# Substitutions in a nanobody against holo-[acyl-carrier-protein] synthase

The surface covered by the starting nanobody was made mostly of β-strands of bacterial holo-[acyl-carrier-protein] synthase, together with the target's N-terminal end. All structures and binding effects described here were computed, and only experiments could confirm them.

Target sequence: MIHLSIETKKLKDIGKIQKEINDFFTKREQTENQITLAGKLAAKDAFLKGIGIEQPTDFYKKVEIDKMPSGRPFIRILDSNLSQQLSEYKISISISHTKEEAAAICIRYK

Starting nanobody: DVQLVESGGGLVQPGGSLRLSCAASESIGSNDYSAWYRQGPGEQRELVAVILHGNRAIYADSVKGRFTISRDNAKNMVYLLMSNLRPEDTAVYYCNRQENGPWGQGTQVTVSS

Structure prediction before any mutation:
């Protein structure tokens, strides 16, 4: 079965994301520009919603959004319990931007 | 907001083929995904296929090897080529780009001997 989740972040809210950067992102991720961080946050939200986490605060730093050499984004799961729970699945993410929003899709499938 | 309209459904015998089309009401800039869902009688709507950035496609196990999703961004079209159809593929088929968006009327596919 394919599970799909979508999340967006308004780019006008990017300053709020920056103020809370240590809550959402690992140090490795924090070198990115604000627009990229909005896309990454949308991707983290889509992933966490897709696995049923309603209060994501404690989970944001358990994952990273990174890029393949091709430029394709992917999710790196840093937490061993979470990685074990999802070991049967493949996770694909996609991120896009408009003038007004960053949007991300997360697909979980076997 | 862009509207998506499905077409190409019909009545077909088992083993047959159909090509569904999904038209956009206006240009949809660069989009990271387009998807086909289906809903059979008395069933919940299920995701059938999705095409992502770079034309990467992901399929439900029940349709792998039989269905192909594709798109033509110049024409704002998304397609679902369905081959070797089975009675269990009978459903209303919907295209979608928004998880929480309203669903259109869809296009009926009926596979009957």
């Amino acid at each position: 079965m394919i599970h799909l989740s979508i999340e967006t972040k308004k780019l006008k809210d990017i300053g709020k994301i920056q103020k809370e950067i240590n809550d959402f992102f690992t140090k490795r991720e924090q070198t990115e520009n604000q627009i990229t961080l909005a896309g990454k946050l949308a991707a983290k939200d889509a992933f966490l919603k897709g696995i049923g986490i309603e209060q994501p605060t404690d989970f944001y730093k358990k994952v990273e959004i990174d890029k393949m050499p091709s430029g394709r984004p992917f999710i790196r799961i840093l937490d061993s319990n979470l990685s074990q729970q999802l070991s049967e699945y493949k996770i694909s993410i996609s991120i896009s931007h408009t003038k007004e929003e960053a949007a991300a899709i997360c697909i979980r499938y076997k | 907001d862009v509207q998506l309209v499905e077409s190409g459904g019909g009545l077909v015998q088992p083993g047959g083929s159909l090509r569904l089309s999904c038209a956009a009401s206006e240009s949809i800039g660069s989009n990271d995904y387009s998807a086909w869902y289906r809903q059979g009688p008395g069933e919940q709507r299920e995701l059938v296929a999705v095409i992502l950035h770079g034309n990467r496609a992901i399929y439900a196990d029940s349709v792998k090897g039989r269905f192909t999703i594709s798109r033509d961004n110049a024409k704002n079209m998304v397609y679902l080529l369905m081959s070797n159809l089975r009675p269990e593929d009978t459903a209303v088929y919907y295209c979608n780009r928004q998880e929480n968006g309203p669903w259109g009327q869809g296009t009926q596919v009926t596979v009957s001997s």

Numbering ran sequentially along each chain, without an antibody scheme. The target presented a nonpolar patch of Ile2, Leu4, Ile6, Ile105, Ile107 and Tyr109, with Lys49 and Arg72 nearby. The nanobody met it with all three CDR loops and with framework residues Leu47 and Ala60. Each mutant was built from and compared with the template, the best design up to that point.

## p.Tyr33Lys/p.Leu52Tyr

Binder Tyr33 in CDR1 rested on target Leu4, Ile6 and Ile105, while Leu52 in CDR2 lay against Ile105 and Ile107. With both substitutions applied, predicted binding went down sharply. No reliable pose emerged. Burying a lysine charge among aliphatic side chains was probably costly, and the larger tyrosine may have crowded its site.

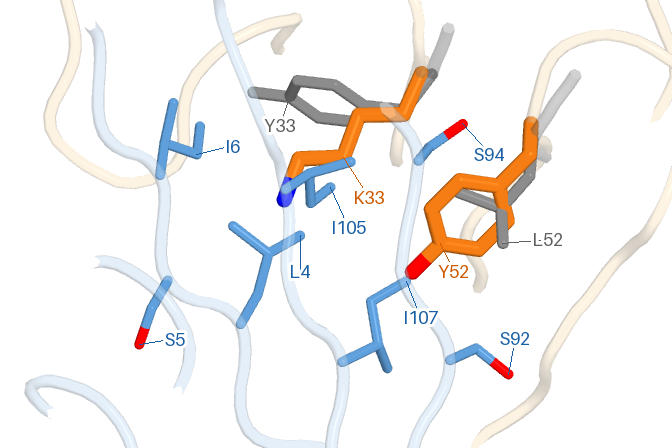
p.Tyr33Lys/p.Leu52Tyr overlaid on the template pose near target Leu4, Ile6, Ile105 and Ile107, with old side chains gray, new ones orange and target residues blue. Only one of the repeated predictions is pictured each time, with dashes for its possible hydrogen bonds; the text follows the consensus of the predictions, so the two can differ.

## p.Asp32Ser/p.Tyr59Asp

Binder Asp32 in CDR1 only grazed target Ser96, and Tyr59 in CDR2 only grazed Ile2. For this binder, the pair was predicted to hinder binding severely. The complex could not be modelled with confidence, a result that such faint original contacts did not explain.

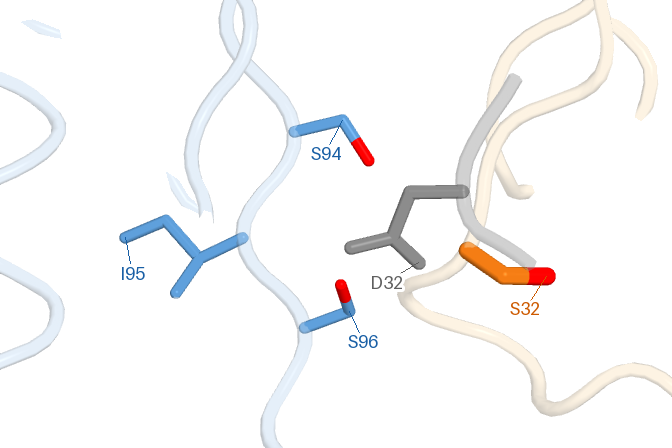
p.Asp32Ser beside target Ser94, Ile95 and Ser96.

## p.Leu52Ile/p.Ile58Thr/p.Glu99Tyr

Binder Leu52 covered target Ile105 and Ile107, and Ile58 in CDR2 covered Ile107 and Tyr109. Glu99 in CDR3 touched Ile6 and formed a salt bridge with Lys49. For this mutant, computed binding was much lower. Its placement was uncertain. Altered branching at 52, a polar hydroxyl at 58 and a bulky ring at 99 could each have disturbed the fit.

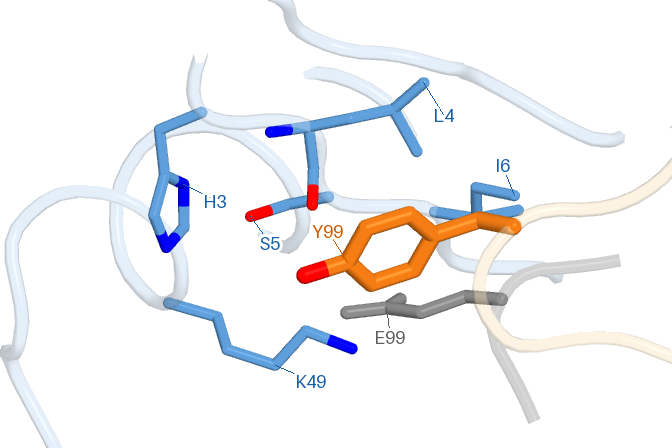
p.Glu99Tyr overlaid on the template pose near target Leu4, Ile6 and Lys49.

## p.Leu52Tyr/p.Arg56Leu/p.Arg97Lys

Binder Leu52 sat on the target's Ile105 and Ile107. Arg56 in CDR2 leaned against target Arg72 despite their like charges, and Arg97 in CDR3 had no lasting contact. When these substitutions were made, expected binding fell steeply. No dependable pose was found. Tyr52 had now appeared twice with this result, suggesting a poor fit for the ring, though it was never tested alone.

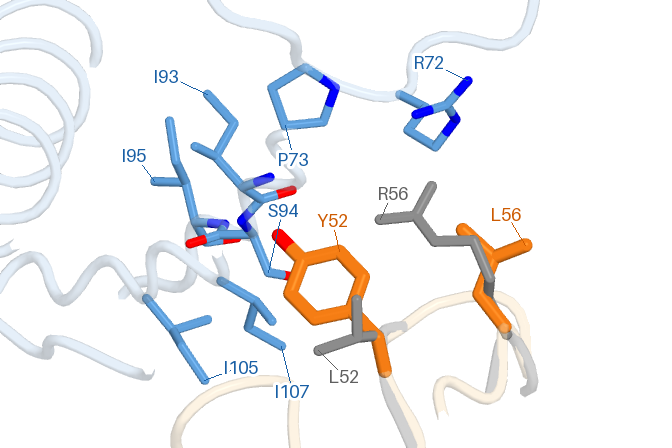
p.Arg56Leu and p.Leu52Tyr overlaid on the template pose near target Arg72, Ile105 and Ile107.

## p.Val50Ile/p.Ile58Leu/p.Glu99Asp

Binder Val50 in CDR2 and Ile58 both touched target Ile107, with Ile58 also reaching Tyr109. Glu99 met Ile6 and Lys49. For this binder, the combination greatly hindered modelled binding. The pose was unresolved even though each substitution was conservative. Side-chain shape may have mattered around Ile107, or the shorter aspartate may have put its charge in a less suitable place.

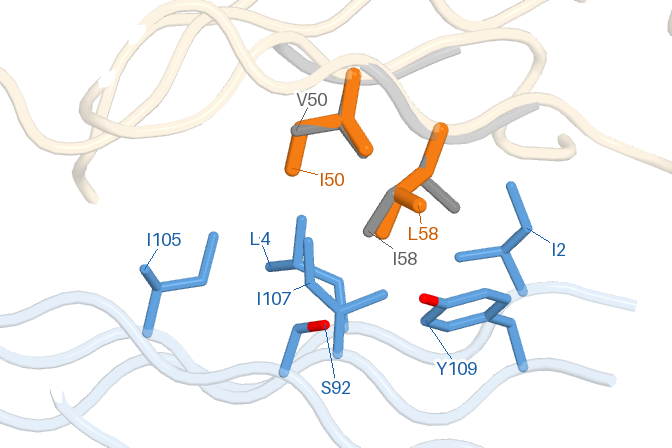
p.Ile58Leu and p.Val50Ile overlaid on the template pose near target Ile107 and Tyr109.

## p.His53Lys/p.Arg56Met/p.Glu99Ile

Binder His53 in CDR2 brushed target Ser94, Arg56 lay against Arg72, and Glu99 contacted Ile6 and Lys49. For these substitutions, predicted binding was far lower. There was no trustworthy pose to inspect. Lys53 added a positive charge to the loop facing Arg72 and Ile99 removed the salt bridge, but their effects could not be separated from that of Met56.

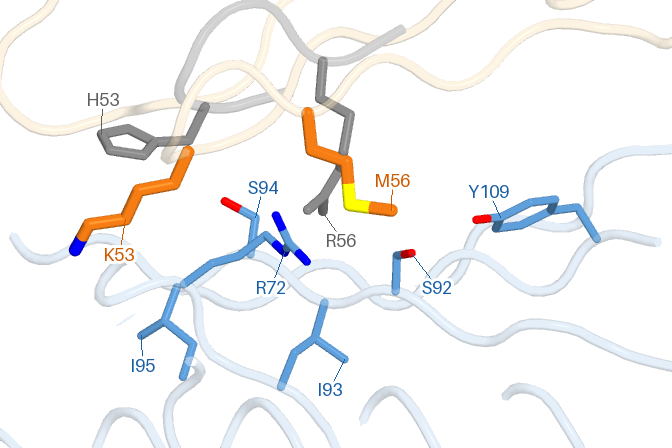
p.Arg56Met and p.His53Lys near target Arg72, Ser92 and Ser94.

## p.Val50Met/p.Arg56Val

Binder Val50 rested on target Ile107, and Arg56 on Arg72. Once both were replaced, computed binding dropped heavily. The nanobody had no well-defined position on the target. As with isoleucine earlier, a larger residue at 50 may have lacked room, and any relief of charge repulsion at 56 did not compensate.

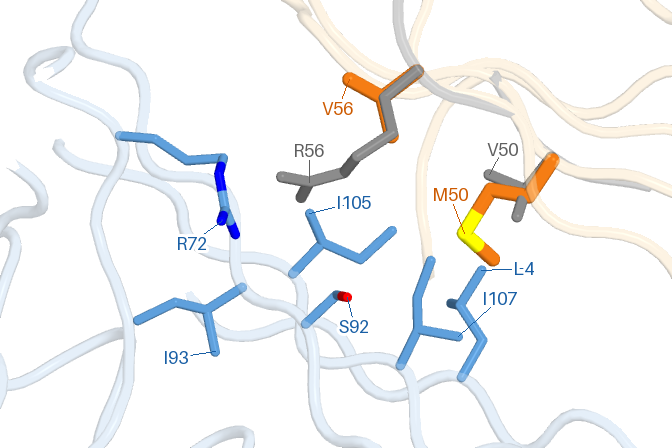
p.Arg56Val and p.Val50Met overlaid on the template pose near target Arg72 and Ile107.

## p.Arg56Asn/p.Ile58Met

Binder Arg56 flanked target Arg72, while Ile58 lay across Ile107 and Tyr109. For this binder, the pair was expected to hinder binding strongly. No convincing complex formed in the model. The short, polar asparagine may have given up packing, and flexible methionine may have fitted less well than a β-branched side chain.

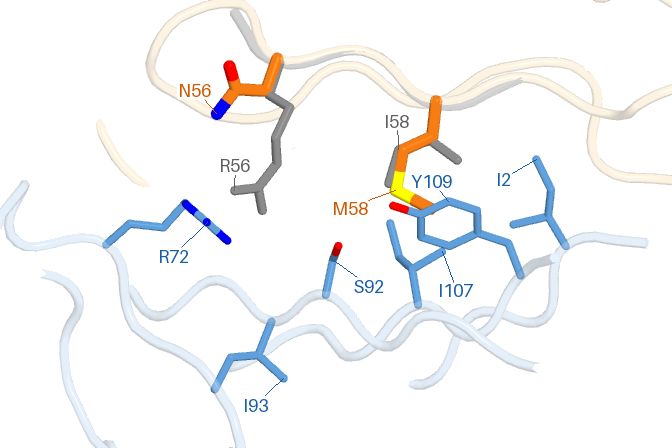
p.Arg56Asn and p.Ile58Met overlaid on the template pose near target Arg72, Ile107 and Tyr109.

## p.Asp32Phe/p.Tyr33Phe/p.Tyr59His

Binder Asp32 skimmed target Ser96, Tyr33 covered Leu4, Ile6 and Ile105, and Tyr59 skimmed Ile2. For this mutant, predicted binding was higher, and it became the template. Phe32 spread across target Ser94, Ile95, Ser96, Ala103, Ala104 and Ile105. Phe33 kept the tyrosine's partners, and His59 remained marginal at Ile2. The small serine and alanine side chains apparently left room for a hydrophobic group to settle against the strands. That was the likeliest source of the gain, although no mutant isolated it.

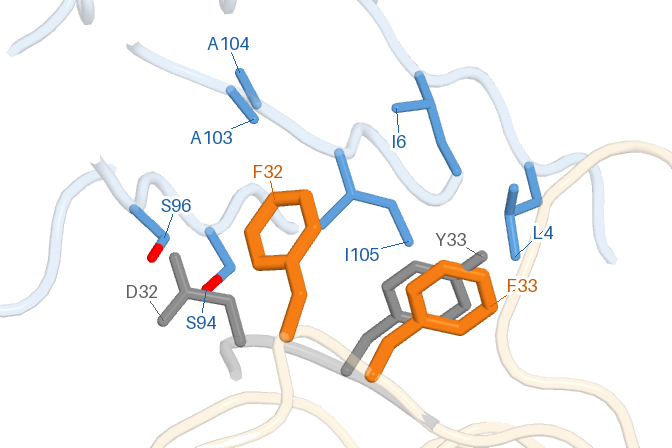
p.Asp32Phe and p.Tyr33Phe against target Leu4, Ile6, Ser94, Ser96, Ala103 and Ile105.

## p.Arg56Gln/p.Ile58Phe/p.Glu99Met

Binder Arg56 adjoined target Arg72, Ile58 covered Ile107 and Tyr109, and Glu99 touched Ile6 and paired with Lys49. With these substitutions applied, modelled binding went down, so the template was kept. Phe58 additionally reached target Ile2 and Ser92, Met99 lay on Leu4 and Ile6, and binder Asp61 gained a hydrogen bond to the backbone of target Met1. However, Gln56 only brushed Arg72 and Ser92, the salt bridge was gone, and binder Phe33 lost Leu4. The bulky ring at 58 may have shifted the nanobody at the expense of existing packing.

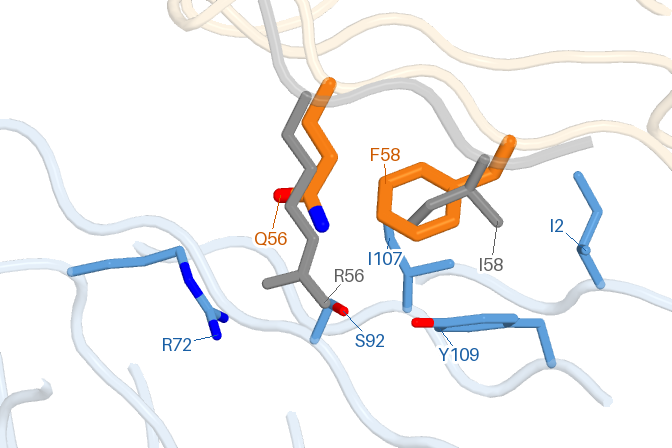
p.Ile58Phe and p.Arg56Gln near target Ile2, Arg72, Ser92, Ile107 and Tyr109.

## p.Phe32His/p.Phe33Arg/p.Ile58Val

Binder Phe32 covered target Ser94 to Ser96 and Ala103 to Ile105. Phe33 sat on Leu4, Ile6 and Ile105, and Ile58 on Ile107 and Tyr109. For this binder, the set severely hindered predicted binding. No reliable pose remained. Polar histidine and charged arginine were probably expensive to bury on this nonpolar surface, and they obscured any effect of Val58.

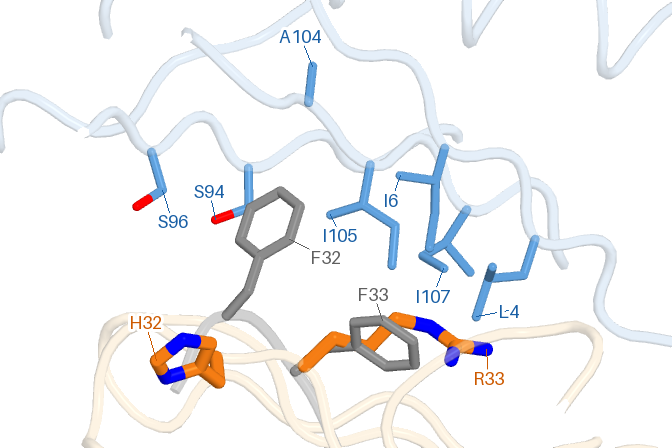
p.Phe32His and p.Phe33Arg overlaid on the template pose near target Leu4, Ile6, Ser94 and Ile105.

## p.His59Tyr/p.Gly101Ser

Binder His59 made a glancing contact with target Ile2, and Gly101 in CDR3 made no persistent contact. For this pair, computed binding was lower. Tyr59 still only grazed Ile2 and Ser101 found no steady partner, so the contacts did not account for the decline.

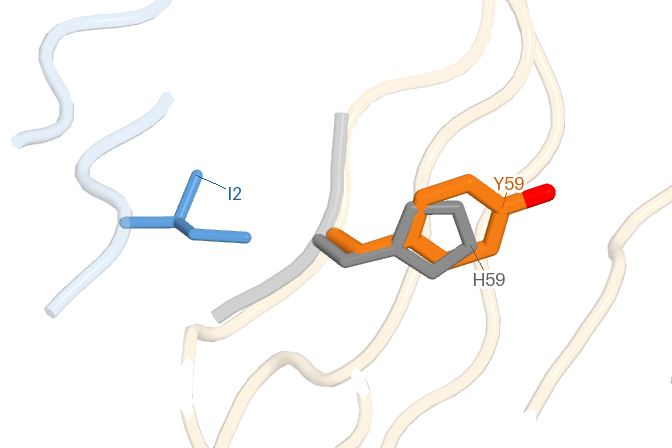
p.His59Tyr beside target Ile2.

## p.Arg56Ile/p.His59Tyr

Binder Arg56 pressed against target Arg72, while His59 lightly touched Ile2. When both substitutions were introduced, expected binding went down. Ile56 kept the Arg72 contact without the like charge, and Tyr59 stayed peripheral. Binder Ile58 gained target Ile2, but Phe33 lost Leu4. Because this mutant and the previous one both restored Tyr59, histidine may have been preferable there, for reasons the contacts did not reveal.

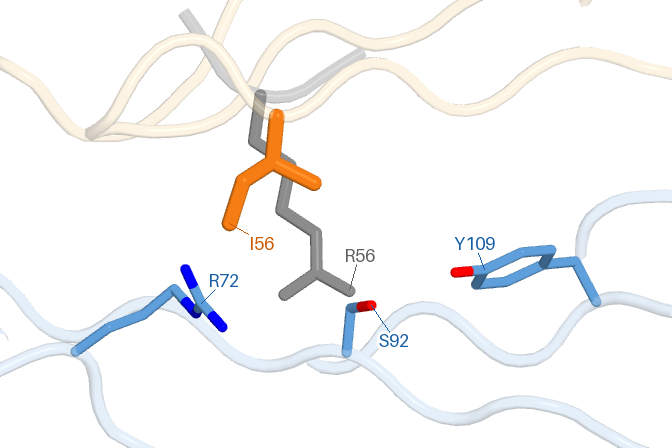
p.Arg56Ile near target Arg72, Ser92 and Tyr109.

## p.Phe32Lys/p.Phe33Tyr

Binder Phe32 lay on the target strands around Ser94 and Ala104, and Phe33 on Leu4, Ile6 and Ile105. For this binder, the pair was computed to hinder binding greatly. The complex lost its defined pose. Tyr33 had been compatible with the starting interface, so a lysine charge on the patch that Phe32 had covered was the more likely cause.

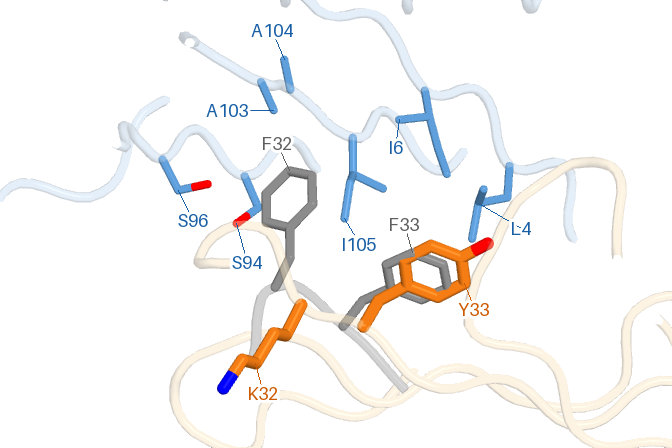
p.Phe32Lys and p.Phe33Tyr near target Ile6, Ser94, Ser96, Ala103 and Ile105.

## p.Phe32Leu/p.Ile58Val

Binder Phe32 spanned target Ser94 to Ser96 and Ala103 to Ile105, while Ile58 met Ile107 and Tyr109. For this mutant, predicted binding was higher, and it replaced the template. Leu32 retained the ring's partners and added a backbone hydrogen bond to target Ser94. Val58 kept its neighbours and reached Ile2. Binder Val50 also gained Ile2, and Leu52 gained Ser92. Slightly smaller hydrophobic side chains may have let the surfaces sit closer, though neither could be credited alone.

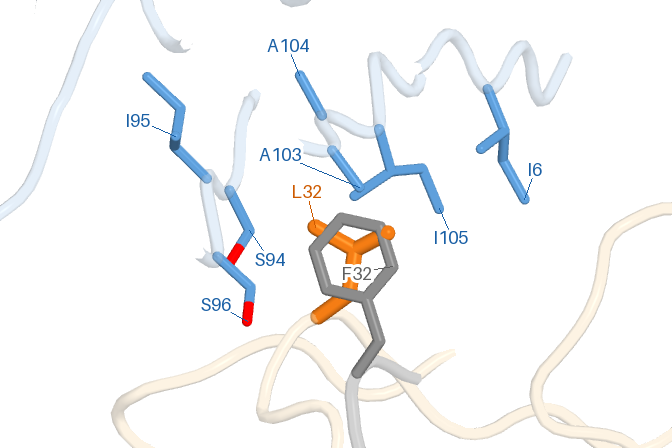
p.Phe32Leu against target Ser94, Ile95, Ser96, Ala103, Ala104 and Ile105.

## p.Gly54Phe/p.Arg56Ile/p.Glu99Ile

Binder Gly54 in CDR2 had no stable contact. In this template, Arg56 lay against target Arg72 and hydrogen-bonded to the Ile93 backbone, while Glu99 touched Leu4 and Ile6 and paired with Lys49. With all three substitutions applied, modelled binding went up, and the mutant became the template.

Phe54 settled on target Gly71, Arg72 and Pro73, where glycine and proline offered a plausible seat for a ring. Ile56 touched Arg72 and Ser92 without charge repulsion, and Ile99 kept Leu4 and Ile6. Binder Leu52 gained Ile93, while Val50 lost Ile2 and Ile107. The added packing apparently outweighed the lost polar bonds. Ile56 and Ile99 had each appeared in poorer mutants, so their value may have depended on Phe54 or on the intervening substitutions.

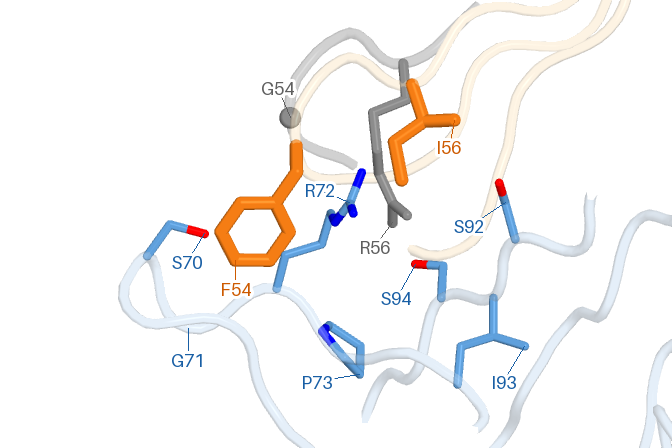
p.Arg56Ile and p.Gly54Phe near target Gly71, Arg72, Pro73 and Ser92.

## The resulting nanobody

That last mutant was the best overall, with a confidently modelled interface and far better predicted binding than the start. It carried p.Asp32Leu/p.Tyr33Phe/p.Gly54Phe/p.Arg56Ile/p.Ile58Val/p.Tyr59His/p.Glu99Ile.

Final nanobody: DVQLVESGGGLVQPGGSLRLSCAASESIGSNLFSAWYRQGPGEQRELVAVILHFNIAVHADSVKGRFTISRDNAKNMVYLLMSNLRPEDTAVYYCNRQINGPWGQGTQVTVSS

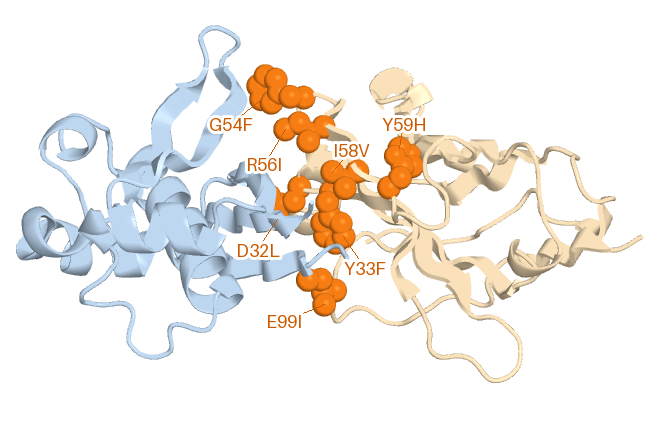
The whole final complex, with the target pale blue, the binder pale orange and side chains that differ from the start shown as orange spheres.

## What the predictions favored on this target

The predictions favored broad hydrophobic cover of the target's strands. In CDR1, this meant leucine or phenylalanine at binder position 32, over target Ser94 to Ser96 and Ala103 to Ile105, with Phe33 on Ile6 and Ile105. In CDR2, Leu52 bridged the Ser92 to Ser94 strand with Ile105 and Ile107, and compact Val58 met Ile2, Ile107 and Tyr109. Framework Leu47 covered Ile2 and Leu4. Around these, the favored combination placed an aromatic ring at 54 against target Gly71 to Pro73, and isoleucines at 56 beside Arg72 and at 99 over Leu4 and Ile6. The Lys49 salt bridge was dispensable in that setting.

The predictions disfavored mutants with polar or charged residues at 32, positive charges at 33, larger side chains at 50, replacements for Leu52, or a return from His59 to tyrosine. Removing the charge at 56 did not guarantee a gain. Since every mutant combined substitutions, these preferences were best supported as a set.